Q: What is the starting design, and how does it sit on its target?

Target, a Pseudomonadota ribonuclease VapC: MLRYMLDTNICIALLKGRAQKLQNRCNEEAAGLCISSITLYELQTGVEKSRMRVKSQALLHALLANLPVTGFDEAAAVHSGEIRGHLEKQGTPIGPCDTLIAGHARSTGLIIVTDNEKEFRRVDGLIVENWLRV

Starting binder: MEEKKNKFLKQLQEINKQLEELEEKMLKIAEKAEKRYEEIKETGGEPERGKNSFDDFLQLVAYEKAYEELAEKRAKLIEKAQKIFQ

Predicted complex (target, then binder):
């Protein structure tokens, strides 16, 4: 049963081999982890920009072998639009991809795992955890 | 001079051996991971057969970091040798 959606920065930290606590927690929760296809888009962009494209692609595929990708669907889009509209009216927008990922996590009832908890906590109805902090 | 050349060659040979060993380990893990990724794509599911953790991914990351560190060490060794023997 999926429980957690990792944001893009958490995935980047994993790809760089950062933070032993993050690695340990991901192993403990492995069966419940996923990422949005929006995060895949961001990670694939990094692969395409890399000087070592072939190695970067292989490393990303190694990550994805243990980390299912959840498709960004109509429900995710509606939630993301509601989030964006609300935050813009308040004058407190968050990044465009973060908005999409937040809407995706909320629409699926998943906990978002991020190191950018201040921004994601602005989103009503979203449970936020930070696995890079103690 | 001859003693210095022999020391340099021995150090370079040891680094090259370590790089080759890391490359072999990285290739095995990467091939295993690609195979599993393709299986997941074909089934659309999550085929967990026992202990399918992040261990292989994390080991690959560790090997890539070790490889990069050794490659830098190798480059510095060659640079030093070029200064001495040129």
């Amino acid at each position: 049963m999926l429980r957690y959606m990792l944001d893009t920065n958490i995935c980047i930290a994993l790809l760089k081999g950062r933070a032993q606590k993050l690695q340990n927690r991901c192993n403990e929760e492995a069966a419940g982890l996923c990422i949005s296809s929006i995060t895949l888009y961001e990670l694939q962009t990094g692969v395409e920009k890399s000087r070592m494209r072939v190695k970067s692609q292989a490393l990303l595929h190694a990550l994805l072998a243990n980390l299912p990708v959840t498709g960004f669907d109509e429900a995710a889009a509606v939630h993301s639009g509601e989030i964006r509209g609300h935050l813009e009216k308040q004058g407190t927008p968050i990044g465009p991809c973060d908005t999409l990922i937040a809407g995706h996590a909320r629409s699926t009832g998943l906990i978002i795992v991020t190191d950018n908890e201040k921004e994601f906590r602005r989103v009503d109805g979203l449970i936020v955890e930070n696995w890079l902090r103690v | 001079m001859e003693e210095k050349k022999n020391k340099f060659l021995k150090q370079l040979q040891e680094i090259n051996k370590q790089l080759e060993e890391l490359e072999e380990k990285m290739l095995k893990i990467a091939e295993k991971a690609e195979k599993r990724y393709e299986e997941i794509k074909e089934t659309g599911g999550e085929p967990e057969r026992g202990k399918n953790s992040f261990d292989d991914f994390l080991q690959l990351v560790a090997y890539e970091k070790a490889y990069e560190e050794l490659a830098e060490k190798r480059a510095k060794l060659i640079e030093k040798a070029q200064k001495i023997f040129q």

A: This 86-residue minibinder lays two helices against a mostly helical patch. Its first helix meets target H61, A62, L64 and A65, while its second sets F54 and F57 against a largely nonpolar surface. All structures and effects on binding here are computed estimates, not measurements.

Q: What comes of A to G at position 33, beside target A62, with F to L at position 57, which rests on target L14, L15, L59, A62 and L63?

A: The variant ranks lower and has no reliable docked structure. Glycine may loosen the helix, and leucine may underfill the hydrophobic patch.

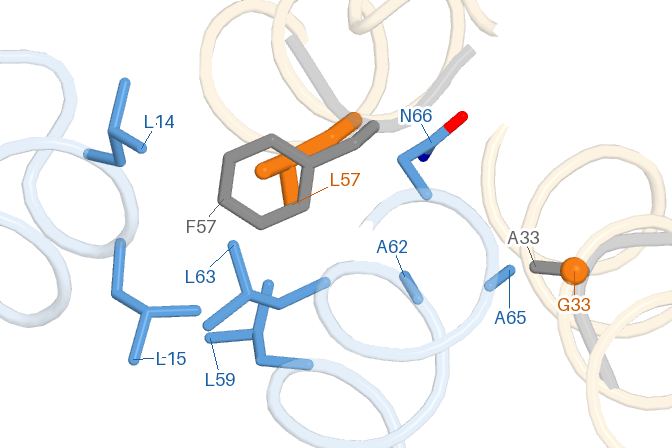
Positions 33 (A to G) and 57 (F to L) near L15, L59 and A62, with old side chains gray, new ones orange and target residues blue. Here and below, any dashes link polar atoms that lie close in one sampled model; a bond that most other predictions lack is treated as absent in the text.

Q: And Y to K at position 37, where the ring lies against target H61 and L64?

A: It ranks far lower, again without a trustworthy pose. A flexible, charged lysine probably replaces the ring's broad packing surface poorly.

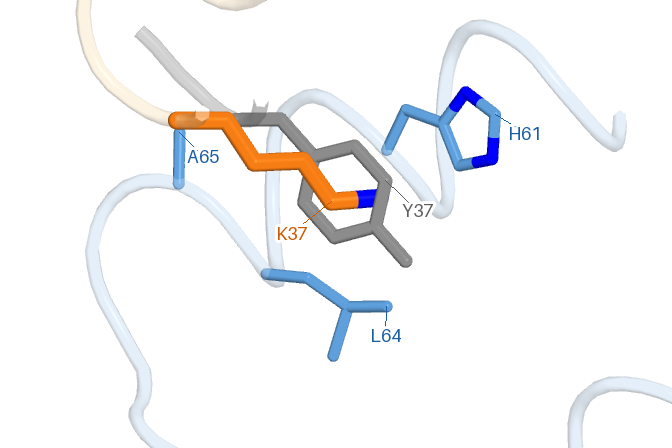
Y to K at position 37, beside target H61, L64 and A65.

Q: Binder E64 only grazes target K55 and L59. What about E to F at position 64?

A: This is predicted to improve binding and becomes the working design. The ring nestles among target M52, K55, S56 and L59, while binder E23 gains a salt bridge to K55. Burying these side chains, including the lysine's nonpolar stem, likely pays off.

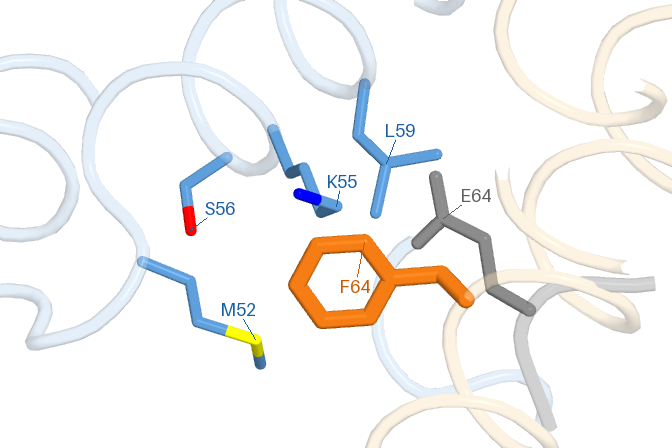
E to F at position 64, among target M52, K55, S56 and L59.

Q: How about Y to S at position 37, by target H61 and L64, with E to Y at position 68, on target M52?

A: The pair underperforms badly in silico. Binder Y68 keeps M52 and hydrogen-bonds to target R51, but serine makes no lasting contact. Lost packing at 37 plausibly outweighs the new bond.

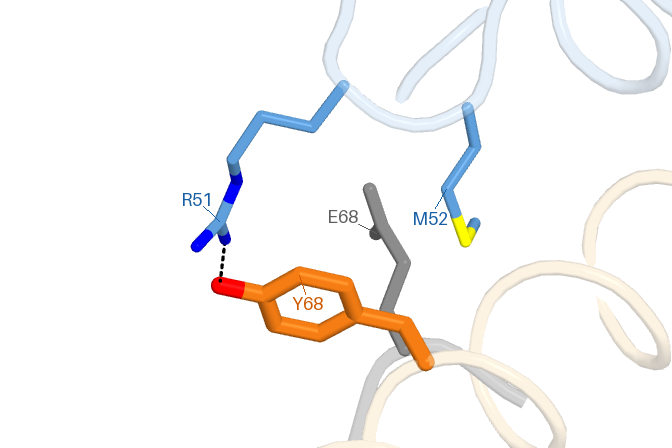
E to Y at position 68, near target R51 and M52.

Q: Binder V61 touches target L15 and L59. What does V to I at position 61 do?

A: It ranks lower. Isoleucine also reaches target G17, but binder E23 and M26 lose hold of target K55. The extra bulk may nudge the binder out of place.

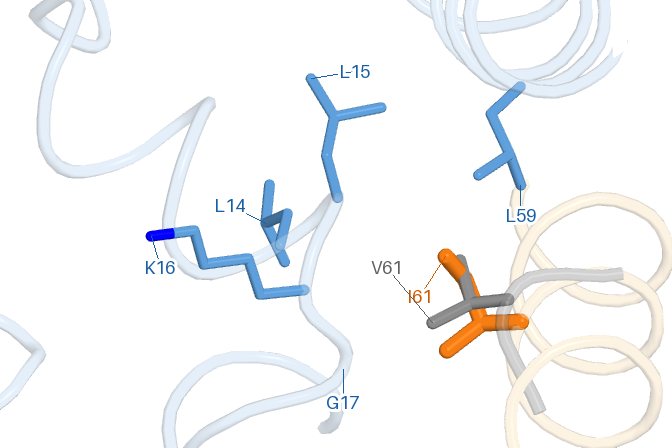
V to I at position 61, near target L15, G17 and L59.

Q: Take F to N at position 54, V to L at position 61 and F to Y at position 64. The old residues meet target C26, N27 and N66; L15 and L59; and M52, K55, S56 and L59, respectively.

A: The variant ranks much lower. Asparagine keeps only a backbone hydrogen bond to N66, leucine trades L15 for G17, and tyrosine bonds to K55's backbone but leaves M52 and S56. Packing losses at all three sites could contribute.

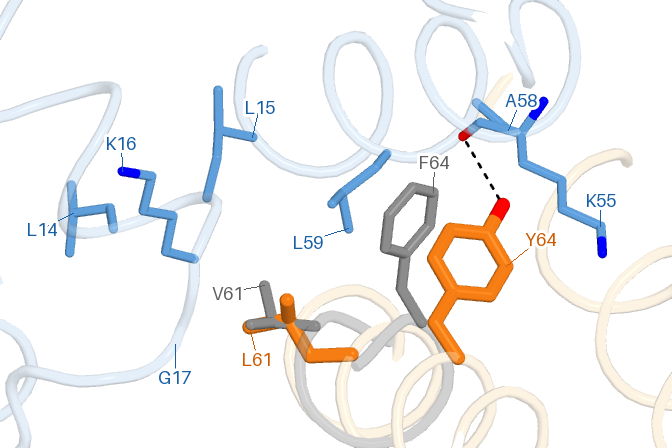
V to L at position 61 and F to Y at position 64, near target G17, K55 and L59.

Q: What about Y to V at position 37, against target H61 and L64, with S to Q at position 53, which hydrogen-bonds to target N66?

A: They are predicted to impair binding. Valine keeps both neighbors and adds target A65, while glutamine touches target A30 and bonds to N66's backbone. Binder E34 stops packing against H61, but the contacts give no clear explanation.

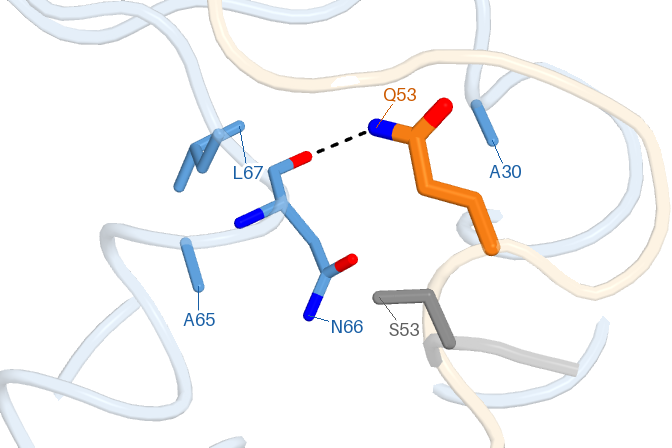
S to Q at position 53, near target A30 and N66.

Q: Consider E to F at position 23 and Y to E at position 67, both contacting target K55, with F to E at position 54, on target C26, N27 and N66. Binder Y67 also touches target M52.

A: This underperforms in silico. Binder F23 makes no stable contact, E67 takes over the K55 salt bridge, and E54 retains just a backbone bond. Relocating the charge pair seemingly cannot repay the lost aromatic packing.

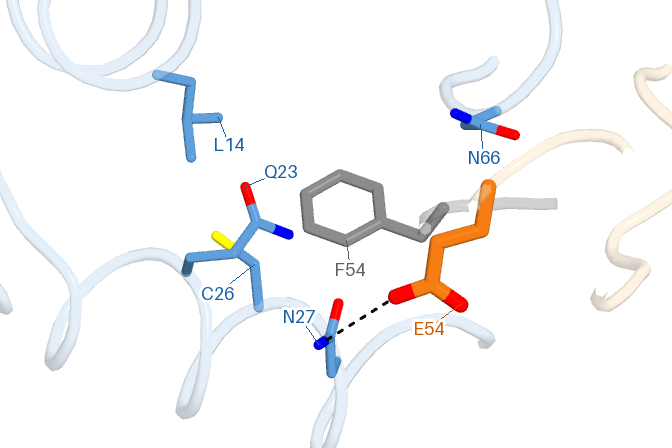
F to E at position 54, near target C26, N27 and N66.

Q: What of Y to L at position 37, on target H61 and L64, E to K at position 48, grazing target A65 and N66, and R to K at position 49, contacting target A31 and P68?

A: The ranking is essentially unchanged, so the working design stays. Neither loop lysine holds the target, but leucine covers H61, L64 and A65. A sizable aliphatic group can apparently stand in for the ring here.

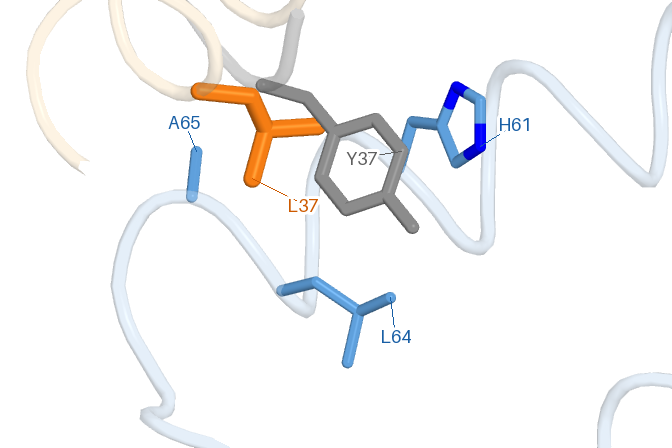
Y to L at position 37, beside target H61, L64 and A65.

Q: And D to S at position 55, which brushes target N27, with F to M at position 57, seated on target L14, L15, L59, A62 and L63?

A: That variant ranks lower. Serine has no persistent partner, and methionine retains only A62 and L63. The slimmer chain probably leaves too much of the patch uncovered.

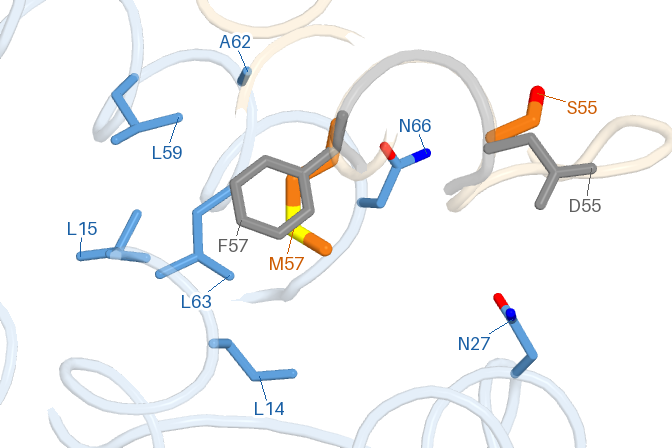
D to S at position 55 and F to M at position 57, near target N27, A62 and L63.

Q: How do V to A at position 61, on target L15 and L59, and K to R at position 65, just reaching target K16, fare?

A: They outperform the working design in silico and are kept. Alanine only skims the target, while arginine lies against target R18 despite their like charges. Less bulk at 61 may ease the fit, though neither swap is isolated.

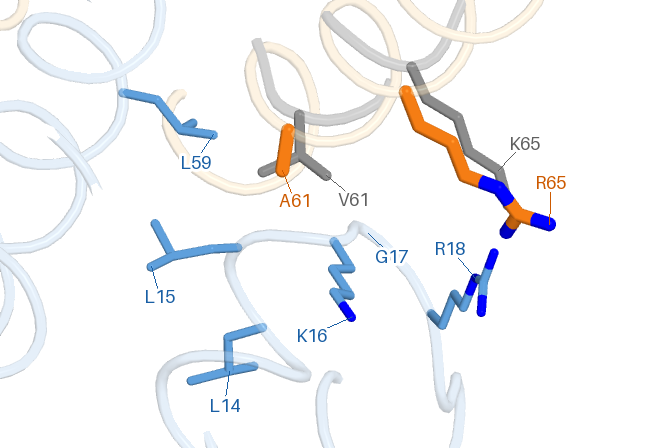
V to A at position 61 and K to R at position 65, near target L15, R18 and L59.

Q: What follows from S to P at position 53, F to S at position 54 and E to W at position 68? The old residues bond to target N66, cover target C26, N27 and N66, and touch target M52, respectively.

A: Binding is predicted to be severely impaired, and no dependable pose emerges. Proline could distort the helix start, serine gives up a large nonpolar surface, and tryptophan might crowd its site.

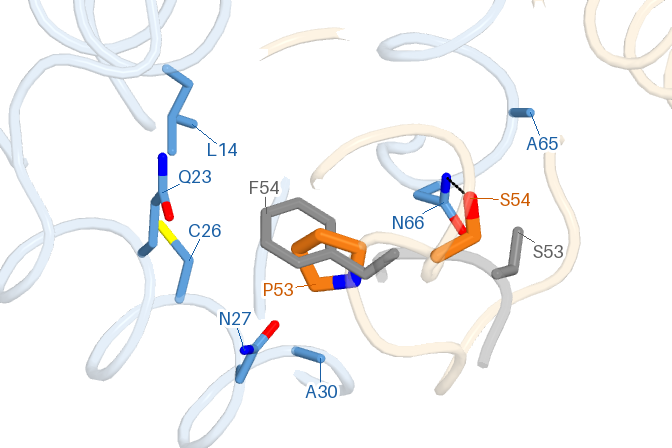
S to P at position 53 and F to S at position 54, near target C26, N27 and N66.

Q: Binder E34 lies against target H61 and hydrogen-bonds to it, and binder E68 touches target M52. What about E to I at position 34 with E to D at position 68?

A: Together they rank lower. Aspartate keeps M52, but isoleucine hardly reaches H61 and cannot hydrogen-bond through its side chain, the likelier cause.

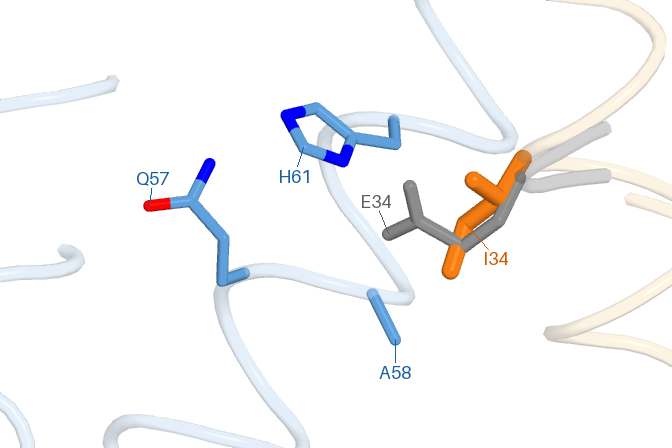
E to I at position 34, near target H61.

Q: And A to Q at position 33, on target A62, with L to V at position 58, on target Q23?

A: This pair ranks higher and is carried forward. Both keep their partners, and binder F54 now reaches Q23 too. The smaller valine may make room for that ring, but the credit cannot be divided.

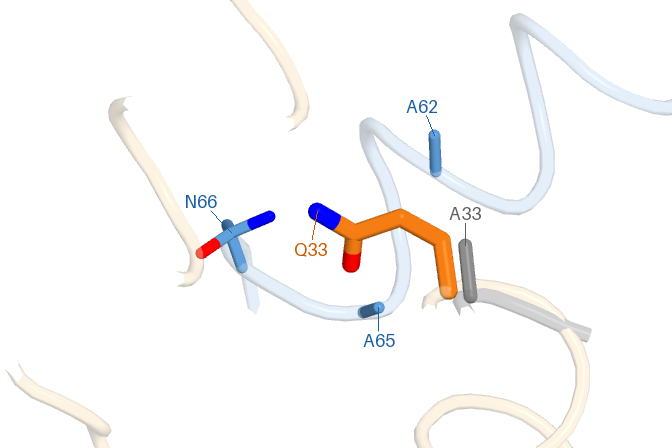
A to Q at position 33, near target A62, A65 and N66.

Q: What happens with Q to M at position 33, beside target A62, and L to W at position 60, against target L59?

A: The variant underperforms heavily in silico, with no reliable placement. Tryptophan may be too bulky between the helices and the target, though methionine could share the blame.

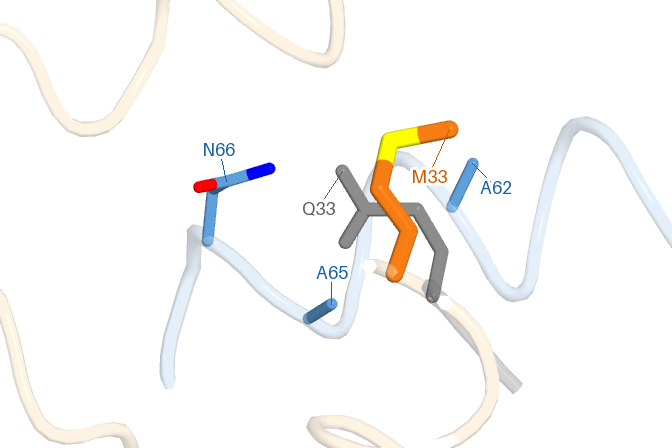
Q to M at position 33, near target A62, A65 and N66.

Q: What about E to D at position 23, salt-bridged to target K55, with E to K at position 48 and A to D at position 75, neither in steady contact?

A: These are predicted to improve binding, and all join the working design. Binder D23 keeps the bridge, K48 stays free and D75 grazes target R51. Binder Q33 and R36 gain hydrogen bonds to target N66 as S53 and F54 lose theirs, and binder R49 bonds to target A30's backbone. This rearrangement may help, but no single swap clearly accounts for it.

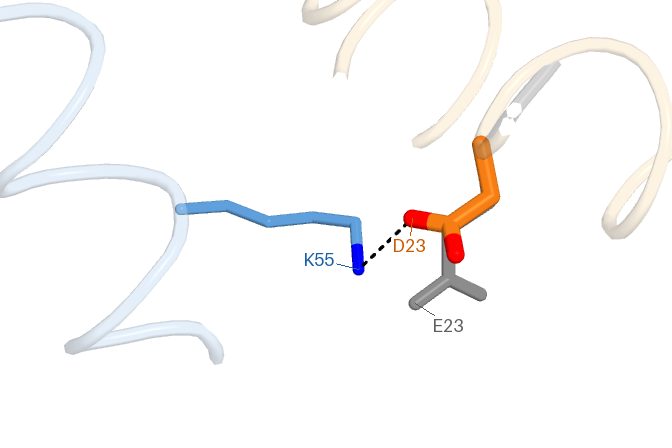
E to D at position 23, beside target K55.

Q: How about Y to L at position 37, now on target H61, L64 and A65, with F to Y at position 57, on target L14, L15, L59, A62 and L63?

A: It ranks lower, although both keep all those neighbors. Since leucine was tolerated earlier, burying tyrosine's hydroxyl among nonpolar groups is the likelier problem.

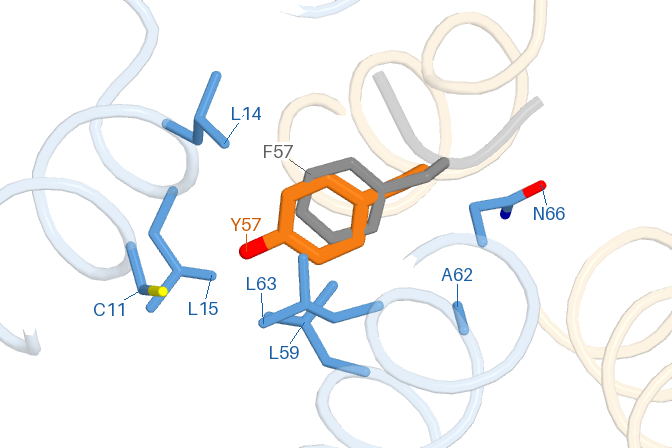
F to Y at position 57, among target L14, L15, L59 and L63.

Q: And F to L at position 54, spanning target C26, N27, A30, L33, N66 and L67, with Y to F at position 67, on target M52 and K55?

A: The ranking holds about level, and neither swap is kept. Leucine retains C26, N27 and N66, and phenylalanine keeps both partners. The outer contacts at 54 and the hydroxyl at 67 appear dispensable.

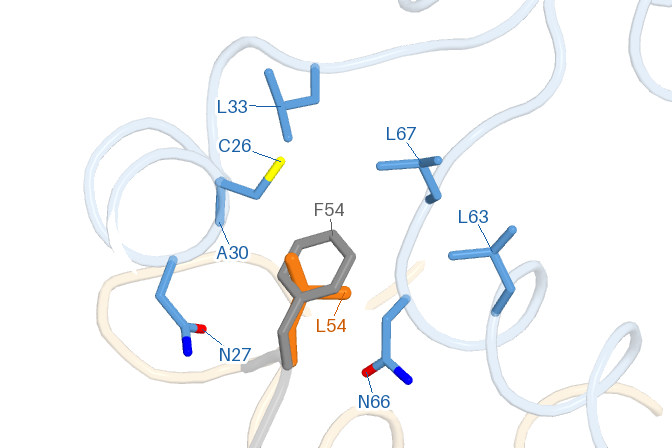
F to L at position 54, near target C26, N27 and N66.

Q: Which design comes out best overall?

A: The working design carrying D23, Q33, K48, V58, A61, F64, R65 and D75. It ranks far higher than the start, with a confidently predicted interface.

Final binder: MEEKKNKFLKQLQEINKQLEELDEKMLKIAEKQEKRYEEIKETGGEPKRGKNSFDDFVQLAAYFRAYEELAEKRDKLIEKAQKIFQ

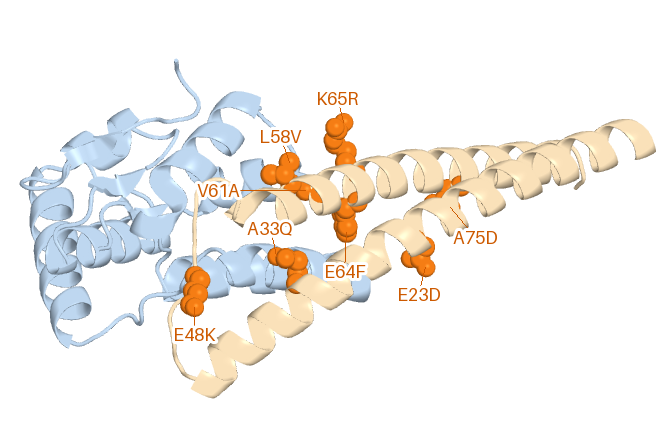
The final complex, with the target pale blue, the binder pale orange and changed side chains as orange spheres.

Q: So what does this target want from a binder?

A: The predictions favor a hydrophobic core: phenylalanine at binder position 57 on the target's leucine patch, phenylalanine at 64 between target M52 and L59, and large nonpolar side chains at 37 and 54, where leucine can be tolerated. Around it they favor an acid at 23 for target K55, glutamate at 34 for target H61, and a small residue at 61.

They disfavor lysine at 37 and added bulk at 61. Less certainly, because the swaps come in groups, they also disfavor serine at 37, polar residues at 54, replacements for phenylalanine at 57 and tryptophan at 60.